Questions for a Nanobody Facing a Helical Surface

Start with the target's Y33, the one tyrosine on a helical surface otherwise made mostly of charged and small polar residues. The label gives the residue in one letter, then its place in the chain. Around Y33 lie R29, E30, K32, A34, M36 and S37, with H97 and E100 on a neighboring stretch. What should a binder place against a broad aromatic ring in such charged company?

The target is a DUF5082 domain-containing protein from Bacillaceae. The binder is a nanobody, a single antibody domain that makes contact largely through three loops, CDR1, CDR2 and CDR3. Every effect reported here rests on how a structure prediction model scores the interface, so structures and outcomes alike are computed, not measured. Both chains are numbered sequentially.

Target sequence: MGLYSELNSIQSVIHSRSRDIQEKISRLREAKYAIMSEQSQLLNEIKQIQQPELHTNWVGPRSDDYDAERESALQAMREIGHENYDEYVSSIESKIHLLEAQQSAVSFYGTLANDAEYLLSKGEDFYEQVSDKISDLKGRLF

Starting nanobody: QVQLQESGGGLVQAGGSLRLSCAASGSTFGIDGMGWYRQAPGKQREFVAISPGTSTYYAGSVKGRFTISRDNAKNTVYLQMNSLEPEDTAVYYCNVEINILRYWGQGTQVTVSA

Here is the predicted structure of the unmutated complex.
Amino acid sequence: MGLYSELNSIQSVIHSRSRDIQEKISRLREAKYAIMSEQSQLLNEIKQIQQPELHTNWVGPRSDDYDAERESALQAMREIGHENYDEYVSSIESKIHLLEAQQSAVSFYGTLANDAEYLLSKGEDFYEQVSDKISDLKGRLF
Amino acid sequence: QVQLQESGGGLVQAGGSLRLSCAASGSTFGIDGMGWYRQAPGKQREFVAISPGTSTYYAGSVKGRFTISRDNAKNTVYLQMNSLEPEDTAVYYCNVEINILRYWGQGTQVTVSA
């Protein structure tokens, strides 16, 4: 199999890996924004439950006990909404960051393959350099 | 090197509508997402709406009232804001994601009077 065929095979692998990484990042970004939207909706619902209490001038013991129990429940809901959602969003962002670093590496491999293709087009004087570049790319990909 | 041009802010009465737009120019190859955040005085910047690809996501406080859309041929994102409330008063920021980079506009003021 000649240098042209080997290089074409390498370029196909690079292209396929780049598409796969891009698809994973896209799916993770959609998941992140869906979770952020759910979190925002939960926190907004909690806020709406609190609003009527801000305008009341209740002074009885029953009013005080009811407000304290309601405030305690609302605080617990805030903690669940923040902690669970924040942790999951952070985990997704860490995975996206890792995949973006992988995408940058694969993009760099693509530039190396393009350089090899250019040298191959220049003729036989460059075939040893092209062969060396193909070996290097194989080591990075496999 | 991405330039964002925002427009459409202003003063409006409660119940009214505004349409924001933001056009991206420069090195815009590979835009992954476009969206809007807002910041009221003394508050943290908060998520409003974003369109990663063809999907749309909204903050709970604006869902059903605001609609995000994109014109990918013009690299432009729109925010249609209906049934505006005084609590929507904020500086609205355009956000564009390209790879790992996030670009922000300078913001446009939206003021909703009672």
């Amino acid at each position: 199999m000649g240098l042209y065929s080997e290089l074409n095979s390498i370029q196909s692998v690079i292209h396929s890996r780049s598409r796969d990484i891009q698809e994973k990042i896209s799916r993770l970004r959609e998941a992140k924004y869906a979770i952020m939207s759910e979190q925002s909706q939960l926190l907004n619902e909690i806020k709406q439950i609190q609003q009527p209490e801000l305008h009341t001038n209740w002074v009885g013991p029953r009013s005080d006990d009811y407000d304290a129990e309601r405030e305690s429940a609302l605080q617990a809901m805030r903690e669940i909404g923040h902690e669970n959602y924040d942790e999951y969003v952070s985990s997704i962002e860490s995975k996206i960051h890792l995949l973006e670093a992988q995408q940058s590496a694969v993009s760099f491999y693509g530039t190396l393959a393009n350089d090899a293709e250019y040298l191959l087009s220049k003729g036989e004087d460059f075939y040893e350099q092209v062969s060396d570049k193909i070996s290097d790319l194989k080591g990075r990909l496999f | 090197q991405v330039q964002l041009q925002e427009s459409g802010g202003g003063l409006v009465q409660a119940g009214g509508s505004l349409r924001l737009s933001c056009a991206a120019s420069g090195s815009t190859f590979g835009i992954d997402g476009m969206g809007w955040y807002r910041q009221a005085p003394g508050k943290q910047r908060e998520f409003v709406a974003i369109s990663p690809g063809t999907s749309t996501y909204y903050a709970g406080s604006v869902k059903g009232r605001f609609t995000i859309s994109r014109d990918n041929a013009k690299n432009t994102v729109y925010l249609q804001m209906n049934s505006l409330e005084p609590e929507d008063t904020a500086v609205y920021y355009c956000n564009v994601e390209i790879n790992i980079l996030r670009y922000w506009g300078q913001g446009t003021q939206v003021t909703v009077s009672a």

Each round is tried on the incumbent, the best design so far. Try to answer each problem before reading its solution.

1. Problem: Tell me what Y57→D in CDR2 together with I100→V in CDR3 does to affinity for the target. Solution: Lowers it, by prediction, and the incumbent stays. The model cannot place the starting nanobody on the target with any confidence, and the double mutant fares no better in that respect. Without a trustworthy interface, there are no contacts to explain the drop. We can say only that one mutation swaps an aromatic ring for a negative charge, while the other trims a greasy side chain slightly.

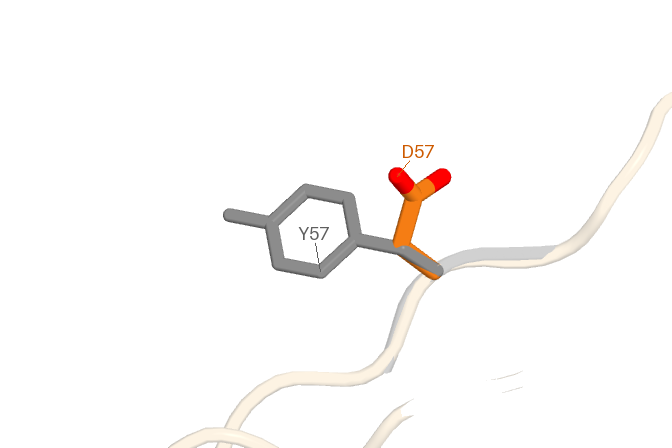
Close-up of the binder's Y57→D, with the old side chain in gray, the new one in orange and the target in blue; no target residue is close enough to be drawn. Only one of the repeated predictions is pictured each time, with dashes for its possible hydrogen bonds; some don't hold up in repeat predictions, and the text doesn't count them.

2. Problem: Is predicted binding to the target preserved, improved, or reduced following S55→E and Y57→L, both in CDR2? Solution: Reduced, so neither mutation is kept. Again the model gives no reliable placement before or after. S55→E adds a negative charge, and Y57→L replaces a ring bearing a hydroxyl with a purely greasy chain. Which of them matters more, the pair cannot tell us, and the contacts are silent.

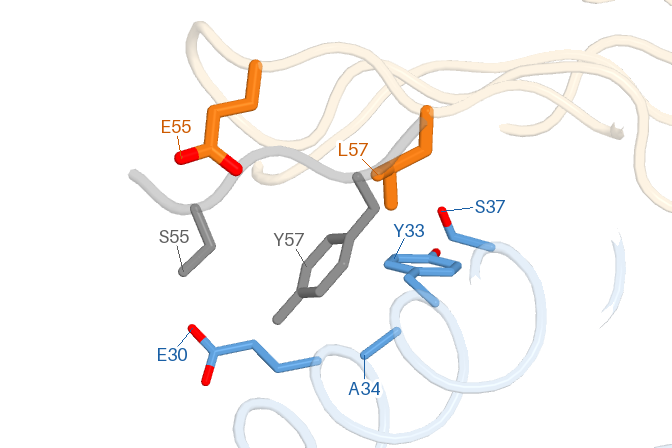
Close-up of the binder's Y57→L and S55→E, with the target's E30, Y33, A34 and S37.

3. Problem: Could you give me your best estimate of whether N99→R with L101→A, both in CDR3, strengthens, weakens or preserves binding to the target? Solution: Strengthens, by this computed estimate, and both mutations join the incumbent. Now the model offers an interface we can read. The backbone of R99 hydrogen-bonds to the target's R29, and its side chain lies against the target's E100. A101 has no lasting contact. Arginine's positive charge plausibly suits the acidic E100, though the two mutations arrive together and the credit cannot be divided.

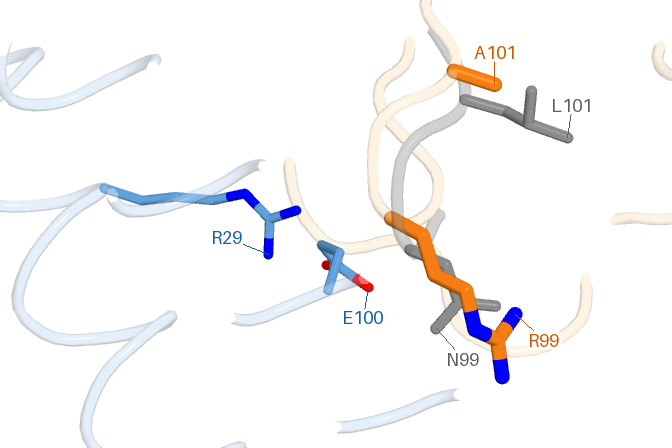
Close-up of the binder's N99→R and L101→A, with the target's R29 and E100.

4. Problem: Would S55→H in CDR2 plus I100→K in CDR3 be a gain or a loss for predicted binding to the target? Solution: A loss, and the incumbent is unchanged. In it, S55 hydrogen-bonds to the target's E30, while I100 nestles against the target's H97 and E100. With both replaced, the confident placement disappears. K100 might have been expected to welcome E100, yet its charge comes at the price of a greasy side chain, and that may be a poor trade. The pairing leaves this open.

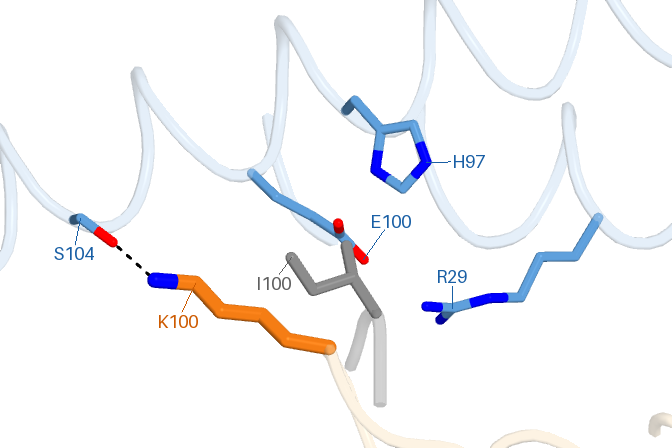
Close-up of the binder's I100→K, with the target's R29, H97, E100 and S104.

5. Problem: Quick question: do I50→T and A59→L, both in CDR2, make the binder bind the target better? Solution: No, it is predicted to bind much worse, and neither is carried forward. In the incumbent, I50 sits against the target's Y33 and A59 only grazes the target's S40. The double mutant has no dependable placement. Perhaps the larger leucine at 59 crowds the interface, or perhaps the more polar threonine at 50 is at fault; the round cannot separate them.

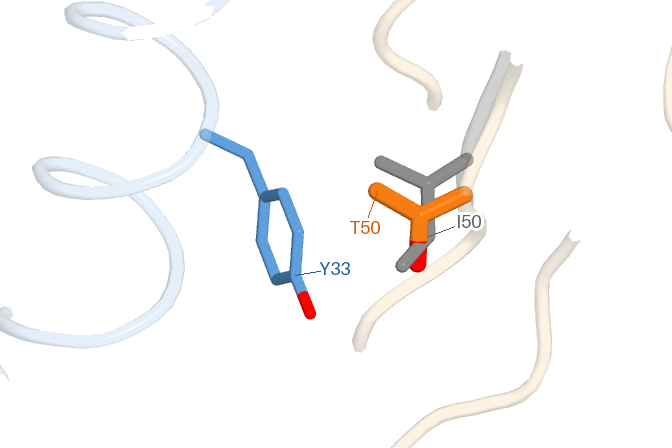
Close-up of the binder's I50→T, with the target's Y33.

6. Problem: Tell me what Y57→H in CDR2 and I100→P in CDR3 do to affinity for the target. Solution: They lower it sharply, the model predicts, so the incumbent stands. There, Y57 hydrogen-bonds to the target's E30 and covers E30, Y33, A34 and S37, while I100 rests on H97 and E100. Both sets of contacts vanish along with the confident placement. Histidine has a smaller ring than tyrosine and proline is rigid, so either could plausibly hurt, and the blame stays shared.

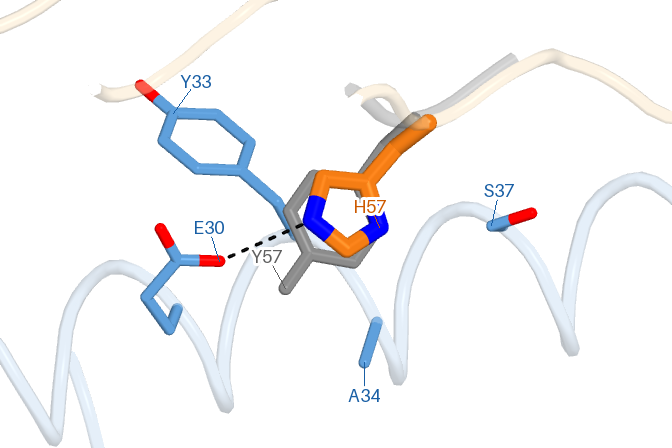
Close-up of the binder's Y57→H, with the target's E30, Y33, A34 and S37.

7. Problem: Is predicted binding to the target preserved, improved, or reduced following I50→G in CDR2, on its own? Solution: Improved, and by a large margin; G50 enters the incumbent. Here a single mutation earns the credit. I50 leaned on the target's Y33, and G50 merely brushes it. Meanwhile three other binder residues gain contacts: Y37 with the target's M36, F47 with Y33, and P52 with R29. Removing the bulky side chain probably leaves room for these neighbors to settle closer.

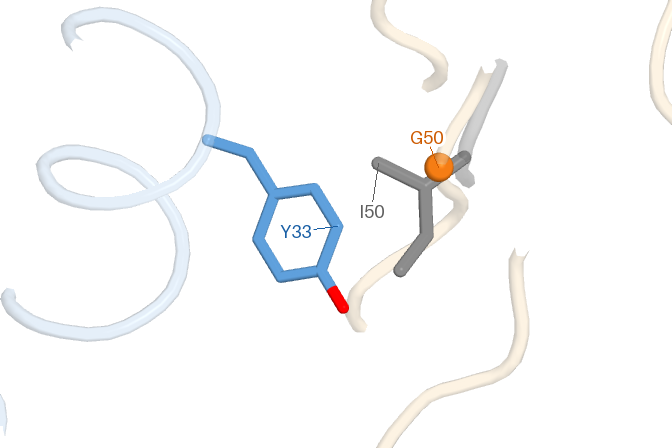
Close-up of the binder's I50→G, with the target's Y33.

8. Problem: Could you give me your best estimate of whether D32→E in CDR1 with Y57→W in CDR2 strengthens, weakens or preserves binding to the target? Solution: Weakens it greatly, by this computed estimate, and both are dropped. Yet E32 keeps D32's salt bridge to the target's R29, along with its awkward closeness to the like-charged E100. W57 keeps the hydrogen bond to E30 and the cover over Y33, A34 and S37. The one listed loss is Y37's contact with the target's M36, which hardly accounts for so large a fall. The contacts leave this one unexplained.

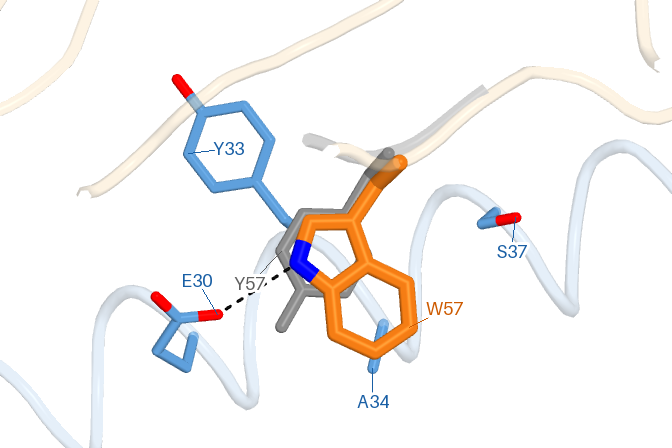
Close-up of the binder's Y57→W, with the target's E30, Y33, A34 and S37.

9. Problem: Would G50→S and Y57→F, both in CDR2, be a gain or a loss for predicted binding to the target? Solution: A heavy loss, and the incumbent keeps G50 and Y57. The binder now settles differently on the target: S50 hydrogen-bonds to E93, and F57 lies against S90 and E93. Gone are Y57's hydrogen bond to E30 and its contacts with Y33, A34 and S37. Phenylalanine lacks tyrosine's hydroxyl, so it cannot replace that hydrogen bond, but S50 changes at the same time.

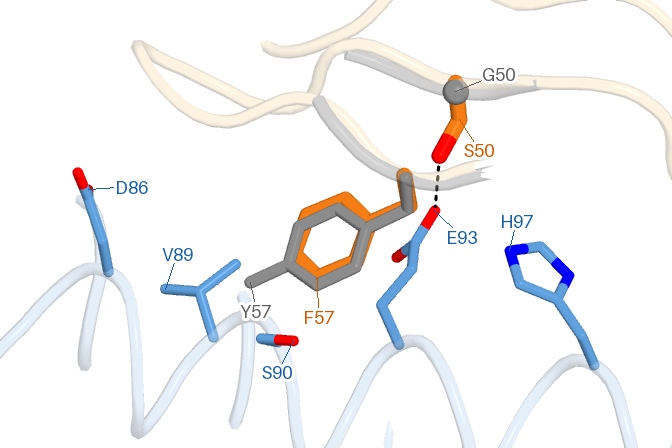
Close-up of the binder's Y57→F and G50→S, with the target's D86, V89, S90, E93 and H97.

10. Problem: Quick question: do Y57→L in CDR2 and R99→Y in CDR3 make the binder bind the target better? Solution: No, it is predicted to bind far worse, and the incumbent holds. Y57's contacts with E30, Y33, A34 and S37 are lost, as are R99's backbone hydrogen bond to R29 and its contact with E100, because the model no longer finds a confident placement. Exchanging R99 for tyrosine also removes a positive charge near the acidic E100, a plausible part of the cost.

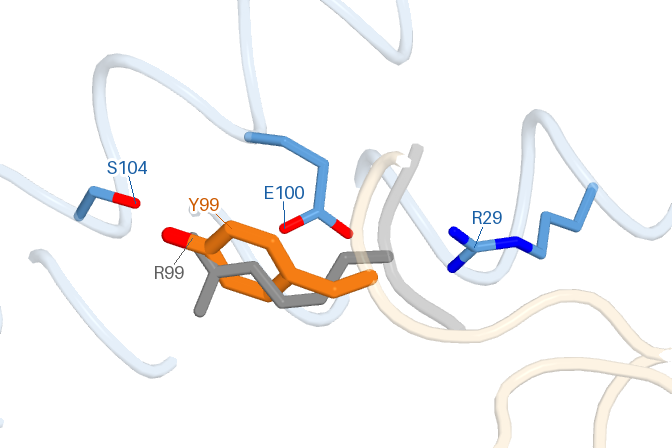
Close-up of the binder's R99→Y, with the target's R29, E100 and S104.

11. Problem: Tell me what G33→A in CDR1 together with Y58→F in CDR2 does to affinity for the target. Solution: Raises it, by prediction, and both mutations are kept. G33 had no steady contact, whereas A33 touches the target's Y33. Position 58 holds its backbone hydrogen bond to S37 either way. Elsewhere, the side chain of R99 gains a hydrogen bond to the backbone of E100, while Y37 loses M36. A small greasy methyl group against an aromatic ring is a sensible fit, but this round alone does not isolate it.

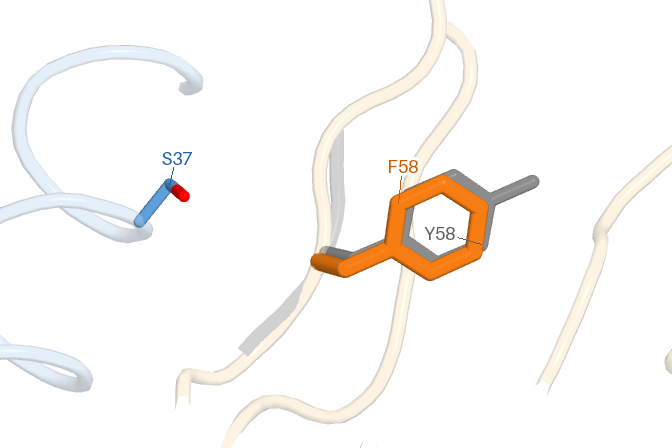
Close-up of the binder's Y58→F, with the target's S37.

12. Problem: Is predicted binding to the target preserved, improved, or reduced following F58→I in CDR2? Solution: Preserved, so the incumbent keeps F58. The backbone hydrogen bond to the target's S37 survives. S61 picks up a contact with the target's N44, and R99 gives up its hydrogen bond to the backbone of E100. Since position 58 reaches the target through its backbone, its side chain may matter little.

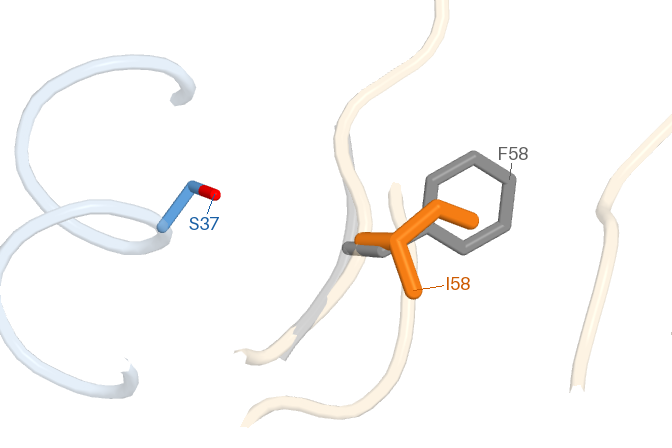
Close-up of the binder's F58→I, with the target's S37.

13. Problem: Could you give me your best estimate of whether D32→N in CDR1 with F58→Y in CDR2 strengthens, weakens or preserves binding to the target? Solution: Preserves it, by this computed estimate, and the incumbent does not change. N32 still lies against the target's R29 but, being uncharged, loses the salt bridge. It also sheds the repulsion that D32 feels from E100, so the two effects may roughly cancel. Y58 retains the backbone hydrogen bond to S37.

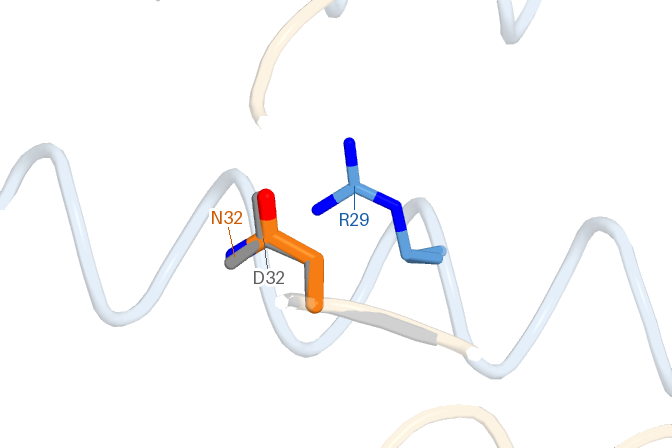
Close-up of the binder's D32→N, with the target's R29.

14. Problem: Would Y57→L in CDR2, this time alone, be a gain or a loss for predicted binding to the target? Solution: A loss, and Y57 stays in the incumbent. Now the leucine can be judged by itself. L57 still covers the target's Y33 and A34, but the hydrogen bond to E30 and the contact with S37 are gone. A greasy chain can fill space here, yet it has no polar group to offer E30, which probably explains part of the drop.

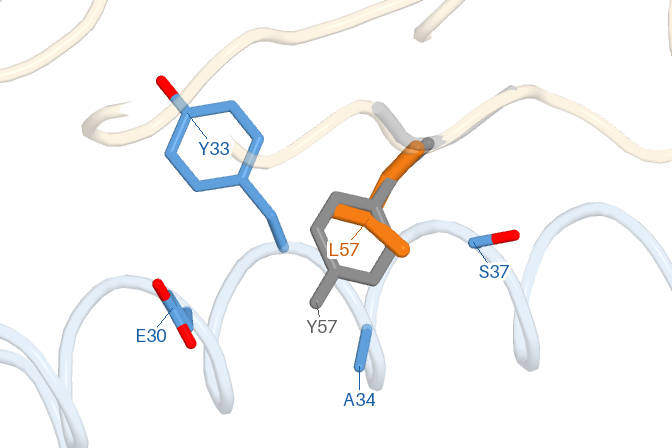
Close-up of the binder's Y57→L, with the target's E30, Y33, A34 and S37.

15. Problem: Quick question: do F58→A in CDR2 and N95→S in CDR3 make the binder bind the target better? Solution: No, predicted binding stays about the same, and the incumbent remains. A58 keeps the backbone hydrogen bond to S37. N95 had only a marginal contact with the target's Y33, and S95 has none that lasts. R99 again loses its hydrogen bond to the backbone of E100. Little was resting on either changed side chain, it seems.

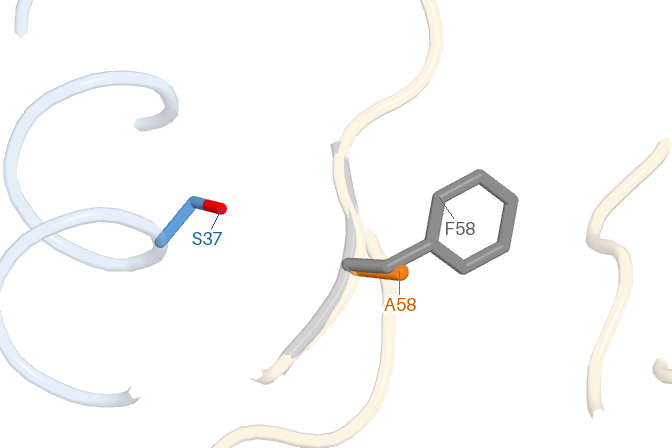
Close-up of the binder's F58→A, with the target's S37.

16. Problem: Tell me what A33→D in CDR1 and E97→T in CDR3 do to affinity for the target. Solution: They lower it, the model predicts, and neither is adopted. D33 gains a hydrogen bond to the target's Y33 and touches R29, and R102 forms a salt bridge with E100. Against that, the salt bridges from E97 to R29 and K32 disappear, as does its hydrogen bond to Y33, leaving T97 with a faint contact at R29. D32 loses R29 as well. Removing E97's negative charge beside two basic residues is a likely cost, though A33→D may share it.

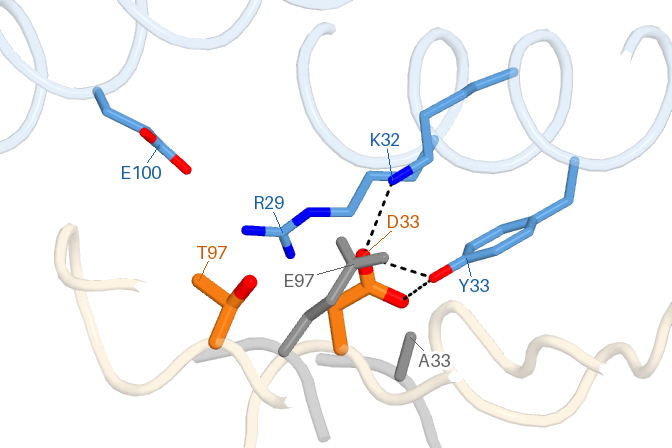
Close-up of the binder's A33→D and E97→T, with the target's R29, K32, Y33 and E100.

The best design overall is therefore the incumbent left by round 11. It carries G33→A, I50→G, Y58→F, N99→R and L101→A, and is predicted to bind far better than the starting nanobody, through an interface the model now places with confidence.

Final design: QVQLQESGGGLVQAGGSLRLSCAASGSTFGIDAMGWYRQAPGKQREFVAGSPGTSTYFAGSVKGRFTISRDNAKNTVYLQMNSLEPEDTAVYYCNVEIRIARYWGQGTQVTVSA

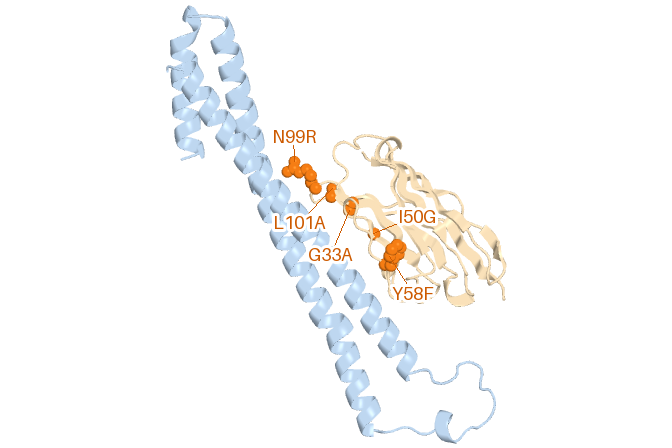
The whole final complex, with the target in pale blue, the binder in pale orange and the side chains that differ from the start as orange spheres.

So what does this target want from a binder? The predictions favor tyrosine at position 57, where a ring can cover the target's Y33 while a polar group reaches E30. Leucine alone does worse there; aspartate, histidine, tryptophan and phenylalanine also lose, but only in company with other mutations. At position 50 they favor glycine over isoleucine, while serine and threonine appear only in losing pairs.

In CDR3, E97 answers the target's basic R29 and K32, and R99 answers the acidic E100. Both look worth keeping, although neither has been tested alone. Isoleucine at 100, against H97 and E100, is the safer choice: valine, lysine and proline all appear in weaker designs, each with a partner mutation. The same caution covers S55, which hydrogen-bonds to E30 and whose replacements by glutamate and histidine both came in losing pairs.

Some positions are forgiving. Position 58 works through its backbone and tolerates phenylalanine, tyrosine, isoleucine or alanine. At 32, asparagine appears to serve about as well as aspartate, so that salt bridge may not be essential. Position 33 seems to suit a small alanine.

What to avoid, then? The predictions speak against isoleucine's bulk at position 50 and the loss of tyrosine at 57, and, less surely, against giving up the charges at 97 and 99. And remember round 8: contacts can look intact while the prediction falls steeply, so a tidy list of contacts is not proof of a good interface.